# Minibinder edits against a REP-associated tyrosine transposase

The target was a REP-associated tyrosine transposase from Gammaproteobacteria.

Target sequence: MQYRRNYVKGGTYFFTVNLLDRNKSLLVEHIDLLRESIRFVKSQRPFYIDAWVVLPDHLHAVLILPDDDVDYSSRWREIKKRFSKSLPKT

Starting binder: QKYYVWFERENTKAVIELLAEIIAKESKSPEMKEAEKEIKEAVKKGESEPEVLKAFRKFLNIYVEELQ

Structure prediction before any mutation:
Amino acid sequence: MQYRRNYVKGGTYFFTVNLLDRNKSLLVEHIDLLRESIRFVKSQRPFYIDAWVVLPDHLHAVLILPDDDVDYSSRWREIKKRFSKSLPKT
Amino acid sequence: QKYYVWFERENTKAVIELLAEIIAKESKSPEMKEAEKEIKEAVKKGESEPEVLKAFRKFLNIYVEELQ
């Protein structure tokens, strides 16, 4: 996954996250795995989610990060890692 | 299902407006801009969260069709 960020007011961040592979439906086809991956990372490194919009090959997210841990790069890296590991192998 | 949308806190009209604005800017289609305008007007007029969400679902339907 690659992501693009736009800073919003007051520690709120907007992200667009794209799949890197050729399968344009993976996010929607495996939405339960994606939600599980997000939930796990949230439990390890807290953040609030104002909104998720999940399309077949990309997503948009509005996150609020705690003042003492604003490392969104690590959070996305872990979400990607868990999602990729949970996908069925060919 | 062509897309999923969810909010972990109460649905906020401001969050929907922000999402529509950013997404429509990337698309630039006339249909997307009109749907965004409908959302912005609903928020400005103080429409209920269900009404704003309804407008957002119309917007997302257009967006998904354009991605295909």
């Amino acid at each position: 996954m690659q992501y693009r960020r736009n800073y919003v007011k007051g520690g709120t961040y907007f992200f667009t996250v794209n799949l890197l592979d050729r399968n344009k439906s993976l996010l929607v086809e495996h939405i339960d795995l994606l939600r599980e991956s997000i939930r796990f990372v949230k439990s390890q490194r807290p953040f609030y989610i104002d909104a998720w919009v999940v399309l077949p090959d990309h997503l948009h997210a509005v996150l609020i990060l705690p003042d003492d841990d604003v490392d969104y790069s690590s959070r996305w890296r872990e979400i990607k890692k868990r999602f990729s590991k949970s996908l069925p192998k060919t | 299902q062509k897309y999923y949308v969810w909010f972990e806190r109460e649905n906020t009209k401001a969050v929907i407006e922000l999402l529509a604005e950013i997404i429509a800017k990337e698309s630039k289609s006339p249909e997307m801009k009109e749907a965004e305008k409908e959302i912005k007007e609903a928020v400005k007029k103080g429409e209920s969260e269900p009404e704003v969400l309804k407008a957002f679902r119309k917007f997302l339907n257009i967006y998904v069709e354009e991605l295909q």

All structures and binding outcomes here were computed predictions, and none was measured.

## Step 1: K2L/Y4D

Under K2L/Y4D, interaction with the target was predicted to be disfavoured. Y4, on the binder's first strand, had rested against target V28 and I31. Aspartate gained a salt bridge to target R35 and a hydrogen bond to W52 but lost V28, while binder W6 lost target I31 and V54. Position 2 remained peripheral. The polar gains probably could not repay the lost hydrophobic cover, and the starting binder remained the working design.

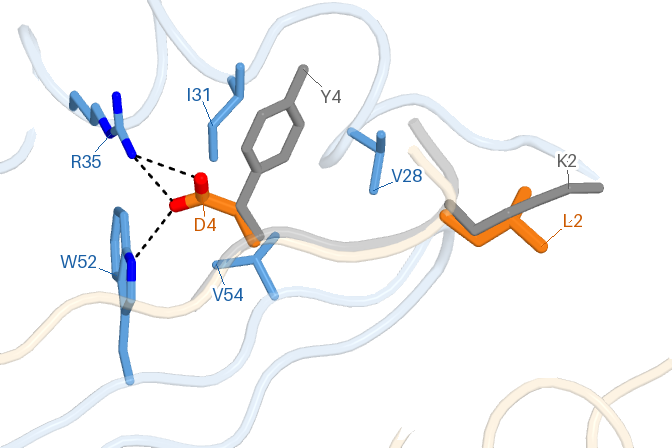
Y4D and K2L near target V28, I31, R35, W52 and V54, with old side chains gray, new ones orange and target residues blue. Here and below, any dashes link polar atoms that lie close in one sampled model; the text counts only contacts that most of the models share.

## Step 2: Y4R/W6Y/L60S

The Y4R/W6Y/L60S variant was predicted to bind far less avidly than the working design. It could not be placed reliably on the target. Binder W6 had spanned target I31, R35, I38, W52 and V54, and L60, in the third helix, had met target V53. Making three largely hydrophobic contact sites more polar may have been too much, though no single edit could be blamed.

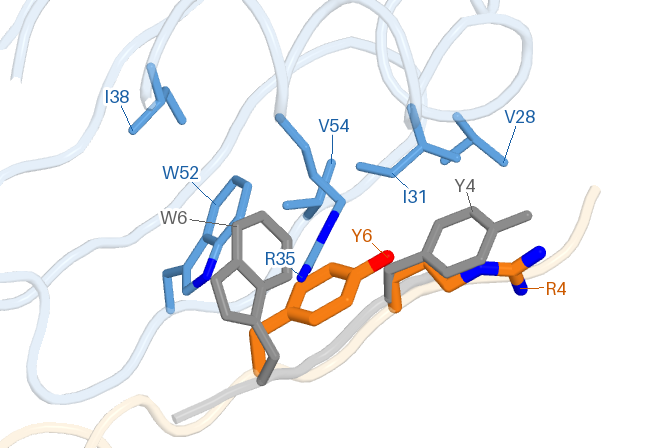
W6Y and Y4R with target V28, I31, R35, I38, W52 and V54.

## Step 3: F7I/E8M

The F7I/E8M change seemed to do nothing to predicted binding and was not kept. Isoleucine preserved the binder strand's hydrophobic contact with target A51. In the following loop, M8 traded a salt bridge with target K42 for a backbone hydrogen bond to D50. Binder R9 also lost its salt bridge to target D50, suggesting that neither charge pair was essential.

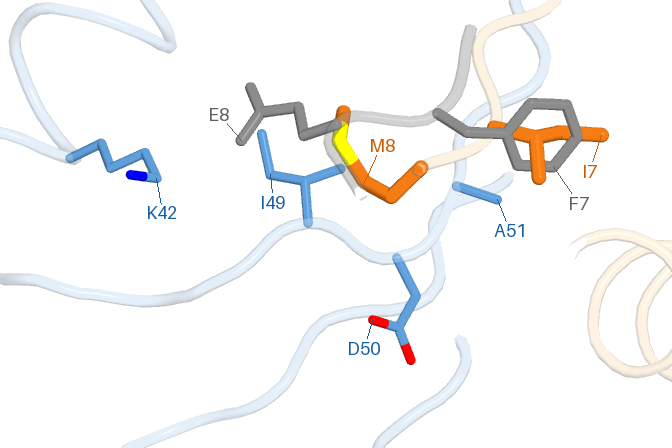
E8M and F7I with target K42, I49, D50 and A51.

## Step 4: Y4E/V15W

With Y4E/V15W, the modelled binder gripped the target worse, and the edits were dropped. Glutamate kept the backbone hydrogen bond to target V54 but lost V28, and binder W6 again lost target I31 and V54. W15, in the first helix, left target D50 for T12, A51 and V62. A charge on the hydrophobic patch was a plausible cause, as was the bulk of tryptophan.

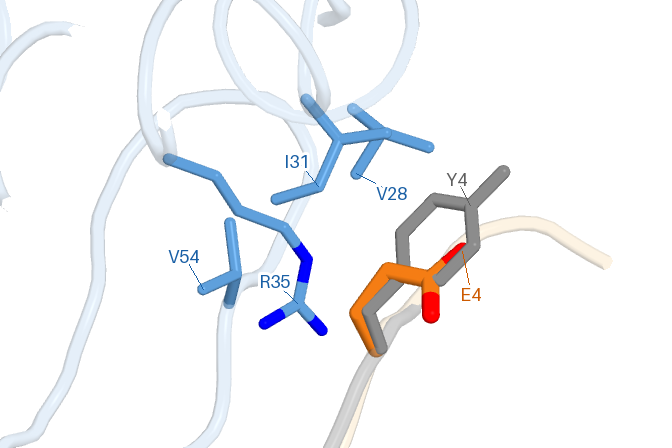
Y4E with target V28, I31, R35 and V54.

## Step 5: F7G/L19Q/L67V

Under F7G/L19Q/L67V, predicted interaction was strongly disfavoured. No dependable bound arrangement emerged. Binder L19 had sat against target F14, V53 and V62, a nonpolar surface poorly suited to a glutamine amide. The other edits removed the ring over target A51 and shortened the side chain that had reached target L55 and H58.

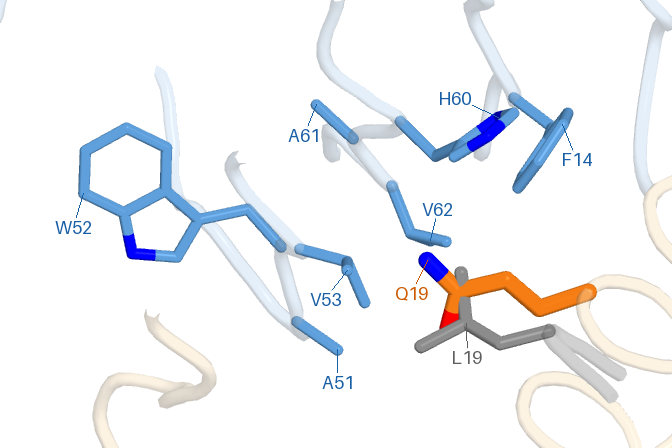
L19Q with target F14, A51, W52, V53, H60, A61 and V62.

## Step 6: Y4F/F7W

The Y4F/F7W variant was expected to bind less avidly than the working design. Binder F4 still met target V28 and I31, and W7 still met A51, so the contacts did not explain the decline. Either the missing hydroxyl or the larger ring could have mattered, and neither edit was kept.

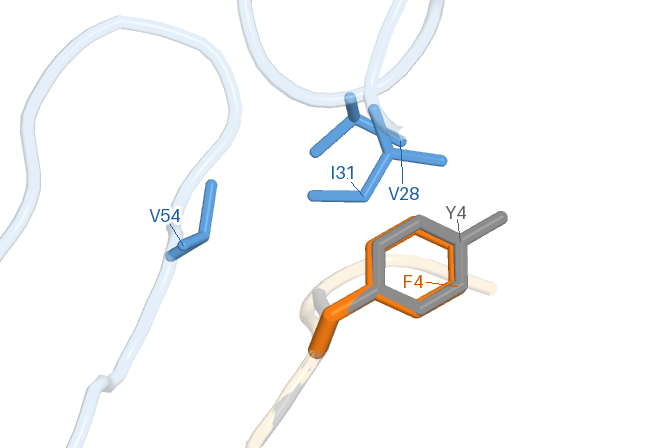
Y4F with target V28, I31 and V54.

## Step 7: E8F/V15M

The E8F/V15M change appeared to leave predicted binding where it was. Binder F8 gave up the salt bridge to target K42, lay against I49, D50 and W52, and formed a backbone hydrogen bond to D50. M15 extended to target A51 and V62. Both sites apparently had room for more hydrophobic bulk, but without net benefit, and the working design stood.

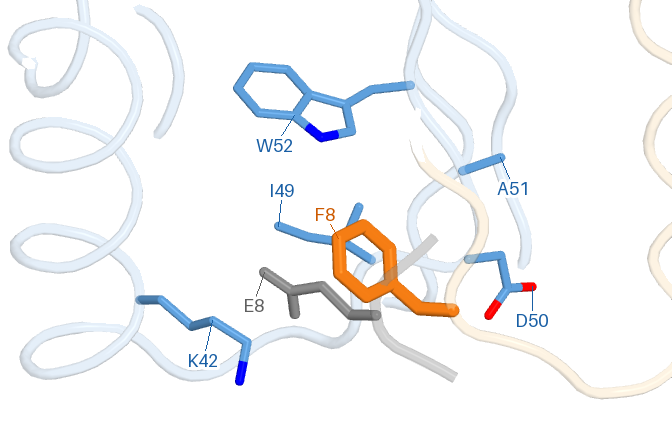
E8F with target K42, I49, D50, A51 and W52.

## Step 8: Y4M/R9Q

With Y4M/R9Q, the binder's predicted grip was weaker. Binder M4 retained target I31 but lost V28, while Q9 stayed beside target D50 without the salt bridge. Since that bridge had disappeared harmlessly in step 3, losing the tyrosine seemed the likelier cause. The pair was set aside.

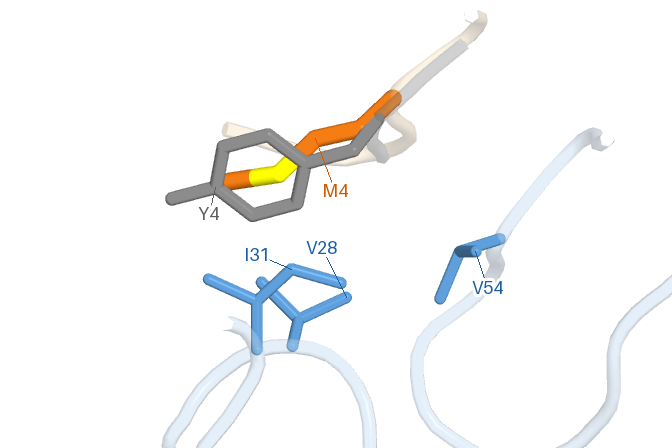
Y4M with target V28, I31 and V54.

## Step 9: Y4V/F7R

Under Y4V/F7R, computed interaction was heavily disfavoured. Binder V4 still reached target V28 and I31, and R7 reached A51, but binder W6 lost target V54 and L67 lost target H58. Valine offered less surface than tyrosine, and arginine brought a charge to a nonpolar contact. Either could have unsettled the strand.

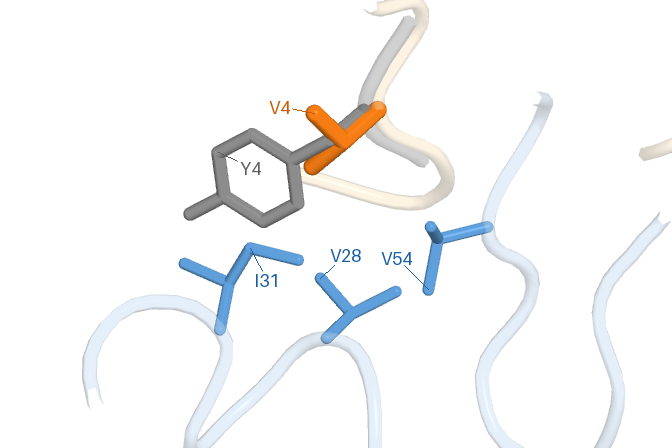
Y4V with target V28, I31 and V54.

## Step 10: F7H/L67Y

The F7H/L67Y variant was predicted to bind much less avidly than the working design. Binder H7 remained against target A51. Near the binder's C terminus, Y67 formed hydrogen bonds to target D57 and H58 but left L55. Both edits made hydrophobic contact residues more polar, which may have cost more than the new bonds returned.

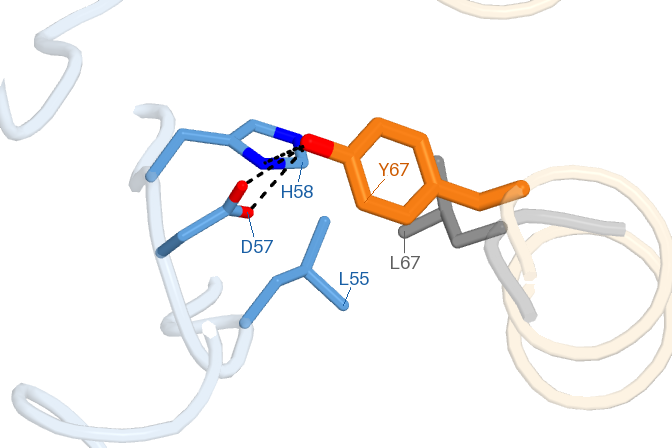
L67Y with target L55, D57 and H58.

## Step 11: W6I/L18D/I22V

The W6I/L18D/I22V change seemed to make no difference to modelled binding and was not adopted. Binder I6 kept target R35 and W52, including the backbone bond to W52, while losing I31, I38 and V54. In the first helix, D18 exchanged target V8 for F14 and a salt bridge to K9, and V22 met target N6 and F14. Tryptophan's full reach looked dispensable, unless the helix edits had compensated.

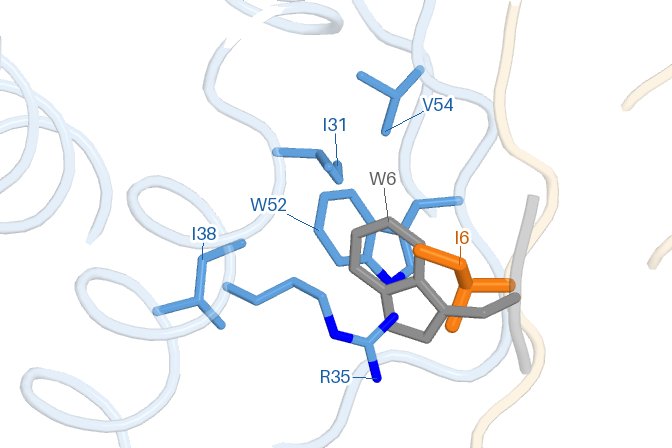
W6I with target I31, R35, I38, W52 and V54.

## Step 12: F7G/L67V

With F7G/L67V, the binder was predicted to hold the target less well, and it was discarded. Binder G7 only grazed target I49, D50 and A51, V67 made no lasting contact, and L19 lost target F14 and V62. Step 5 had differed only by adding L19Q and had fared worse still, which pointed to the importance of leucine at binder position 19.

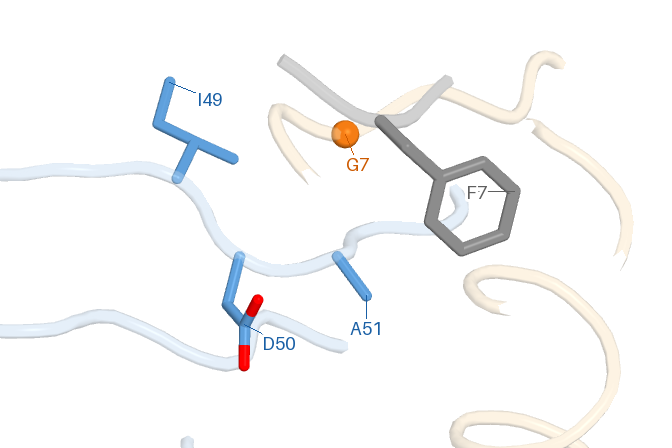
F7G with target I49, D50 and A51.

## Step 13: W6M/E26W

Under W6M/E26W, predicted interaction was essentially unaffected, so the working design stayed. Like isoleucine, binder M6 retained target R35 and W52. W26, in the first helix, lost the salt bridge to target R4 and found no stable partner. This suggested that the bridge was optional and that position 6 accepted smaller hydrophobic residues.

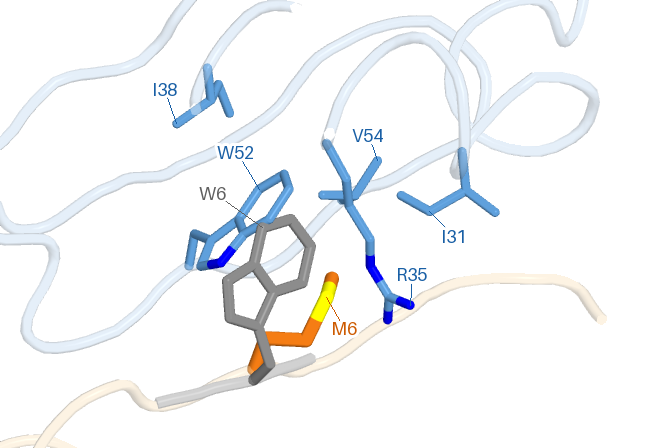
W6M with target I31, R35, I38, W52 and V54.

## Step 14: K2Y/E8V/E26Y

The K2Y/E8V/E26Y variant was predicted to bind less avidly than the working design and was not kept. Binder Y2 only skimmed the target. V8 kept target I49 and gained a backbone bond to D50, while Y26 leaned against target R4. The salt bridges to target K42 and R4 both vanished. Each had been lost separately without apparent cost, so their joint loss was only a tentative explanation.

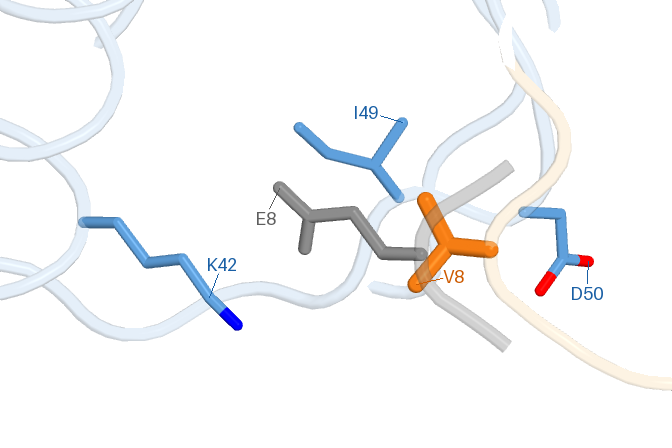
E8V with target K42, I49 and D50.

## Step 15: W6Q/F7H

The W6Q/F7H change seemed to hurt predicted binding badly. Binder Q6 made hydrogen bonds to target R35 and W52 but gave up I31, I38 and V54, while H7 stayed on A51. Isoleucine and methionine had shed those same contacts with little effect. That implicated glutamine's polarity or F7H, which had also featured in the large decline of step 10.

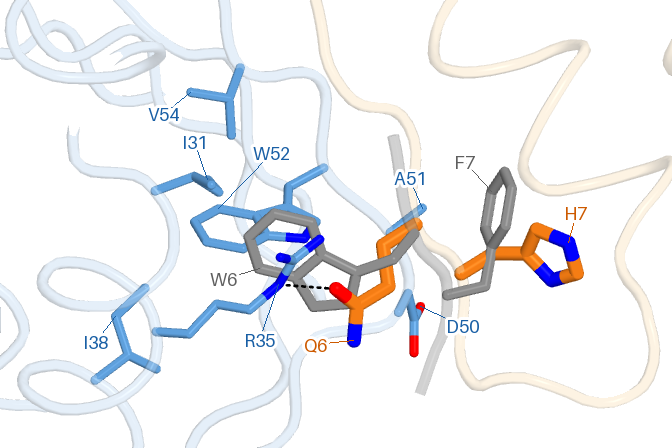
W6Q and F7H with target I31, R35, I38, D50, A51, W52 and V54.

## Step 16: K2R/W6F/V64H

With K2R/W6F/V64H, the modelled binder gripped the target better, and it became the working design. Binder F6 kept target I31, R35 and W52 while releasing I38 and V54. R2 and H64, the latter in the third helix, made only glancing contacts around target P56. Binder V15 gained target A51 and V62, although E26 lost its salt bridge. The smaller ring may have let the binder seat more closely, but the three edits were not tested separately.

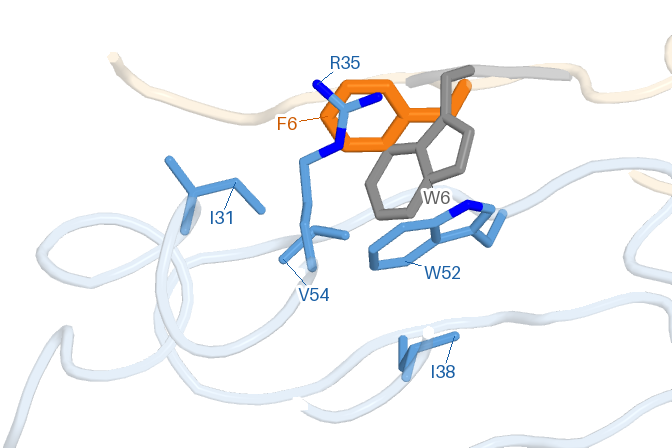
W6F with target I31, R35, I38, W52 and V54.

## Step 17: I22G/K58N

Under I22G/K58N, interaction was predicted to be about the same as for the new working design, and the pair was not retained. Glycine left binder position 22 with only faint contact to target F14, while position 58 had no persistent target partner in either form. Binder L19 gained target V53 as V15 lost V62. The isoleucine side chain apparently contributed little overall.

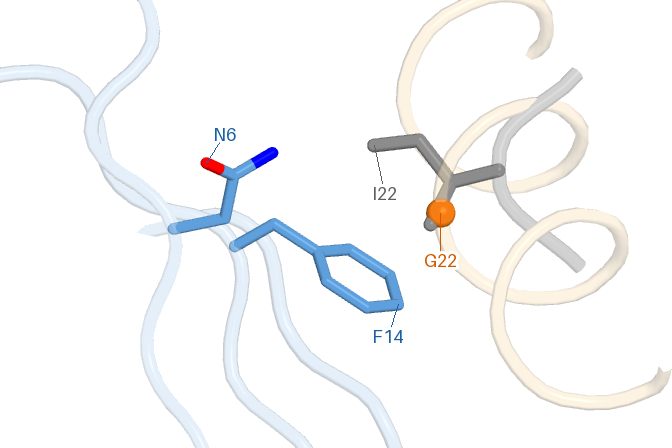
I22G with target N6 and F14.

## Step 18: R2H/F7H/I22K

The R2H/F7H/I22K variant was expected to bind far less avidly than the working design. Binder H2 stayed peripheral, H7 met target A51 and K22 met F14. Binder E26 regained its salt bridge to target R4, but L67 lost target L55. Every variant containing F7H had now fallen sharply, making it the leading suspect, although it never appeared alone.

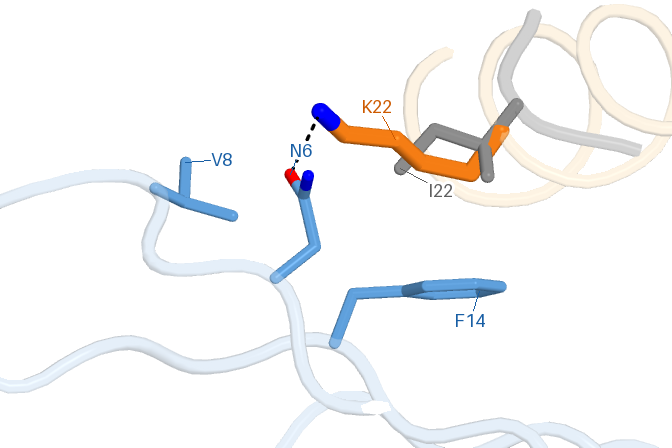
I22K with target N6, V8 and F14.

## Step 19: L18I/I22G

The L18I/I22G change seemed to help predicted binding and was carried forward. Binder position 18, which had touched target V62 in the working design, now reached V8 as well. G22 scarcely met target F14, but neighbouring I23 took up that contact, and L19 gained target V53. Removing a side chain may have let the helix settle against this hydrophobic face. I22G had been neutral alongside K58N, hinting that L18I or the pairing mattered.

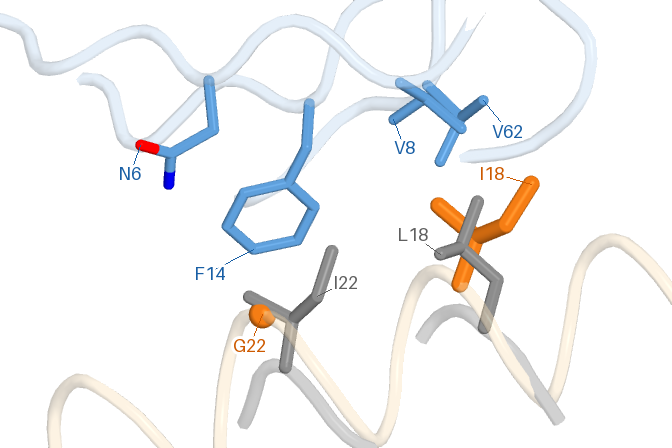
L18I and I22G with target N6, V8, F14 and V62.

## The resulting design

The best design overall carried K2R/W6F/L18I/I22G/V64H. It was predicted to bind far better than the starting binder, with a confidently modelled interface.

Final binder: QRYYVFFERENTKAVIEILAEGIAKESKSPEMKEAEKEIKEAVKKGESEPEVLKAFRKFLNIYHEELQ

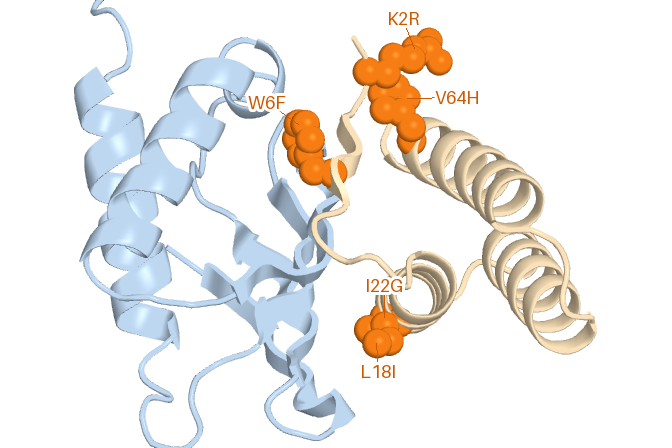
The whole final complex, with the target pale blue, the binder pale orange and side chains that differ from the start as orange spheres.

## What this target wants from a binder

The predictions favoured a binder strand paired through backbone hydrogen bonds with target V54, W52 and D50, and carrying hydrophobic side chains. Tyrosine was preferred at binder position 4, over target V28 and I31: every variant replacing it fared worse, though each carried other edits. Position 6 accepted several hydrophobic residues against target R35 and W52, with phenylalanine in the best design. Position 7, over target A51, suited phenylalanine or isoleucine.

They also favoured hydrophobic helix faces. Binder V15, I18, L19 and I23 together covered target V8, F14, A51, V53 and V62, with L19 the best supported by direct comparison, while position 22 needed no side chain. Binder F56 and L60 met target V53, Y63 hydrogen-bonded to target H58 and H60, and L67 lay against target L55 and H58. These third-helix contacts were little tested, but variants replacing L60 or L67 all declined.

The predictions argued against polar or charged replacements at binder positions 4, 7 and 19, and against trading hydrophobic cover there or at position 67 for new polar bonds. The salt bridges from binder positions 8, 9 and 26 appeared individually expendable.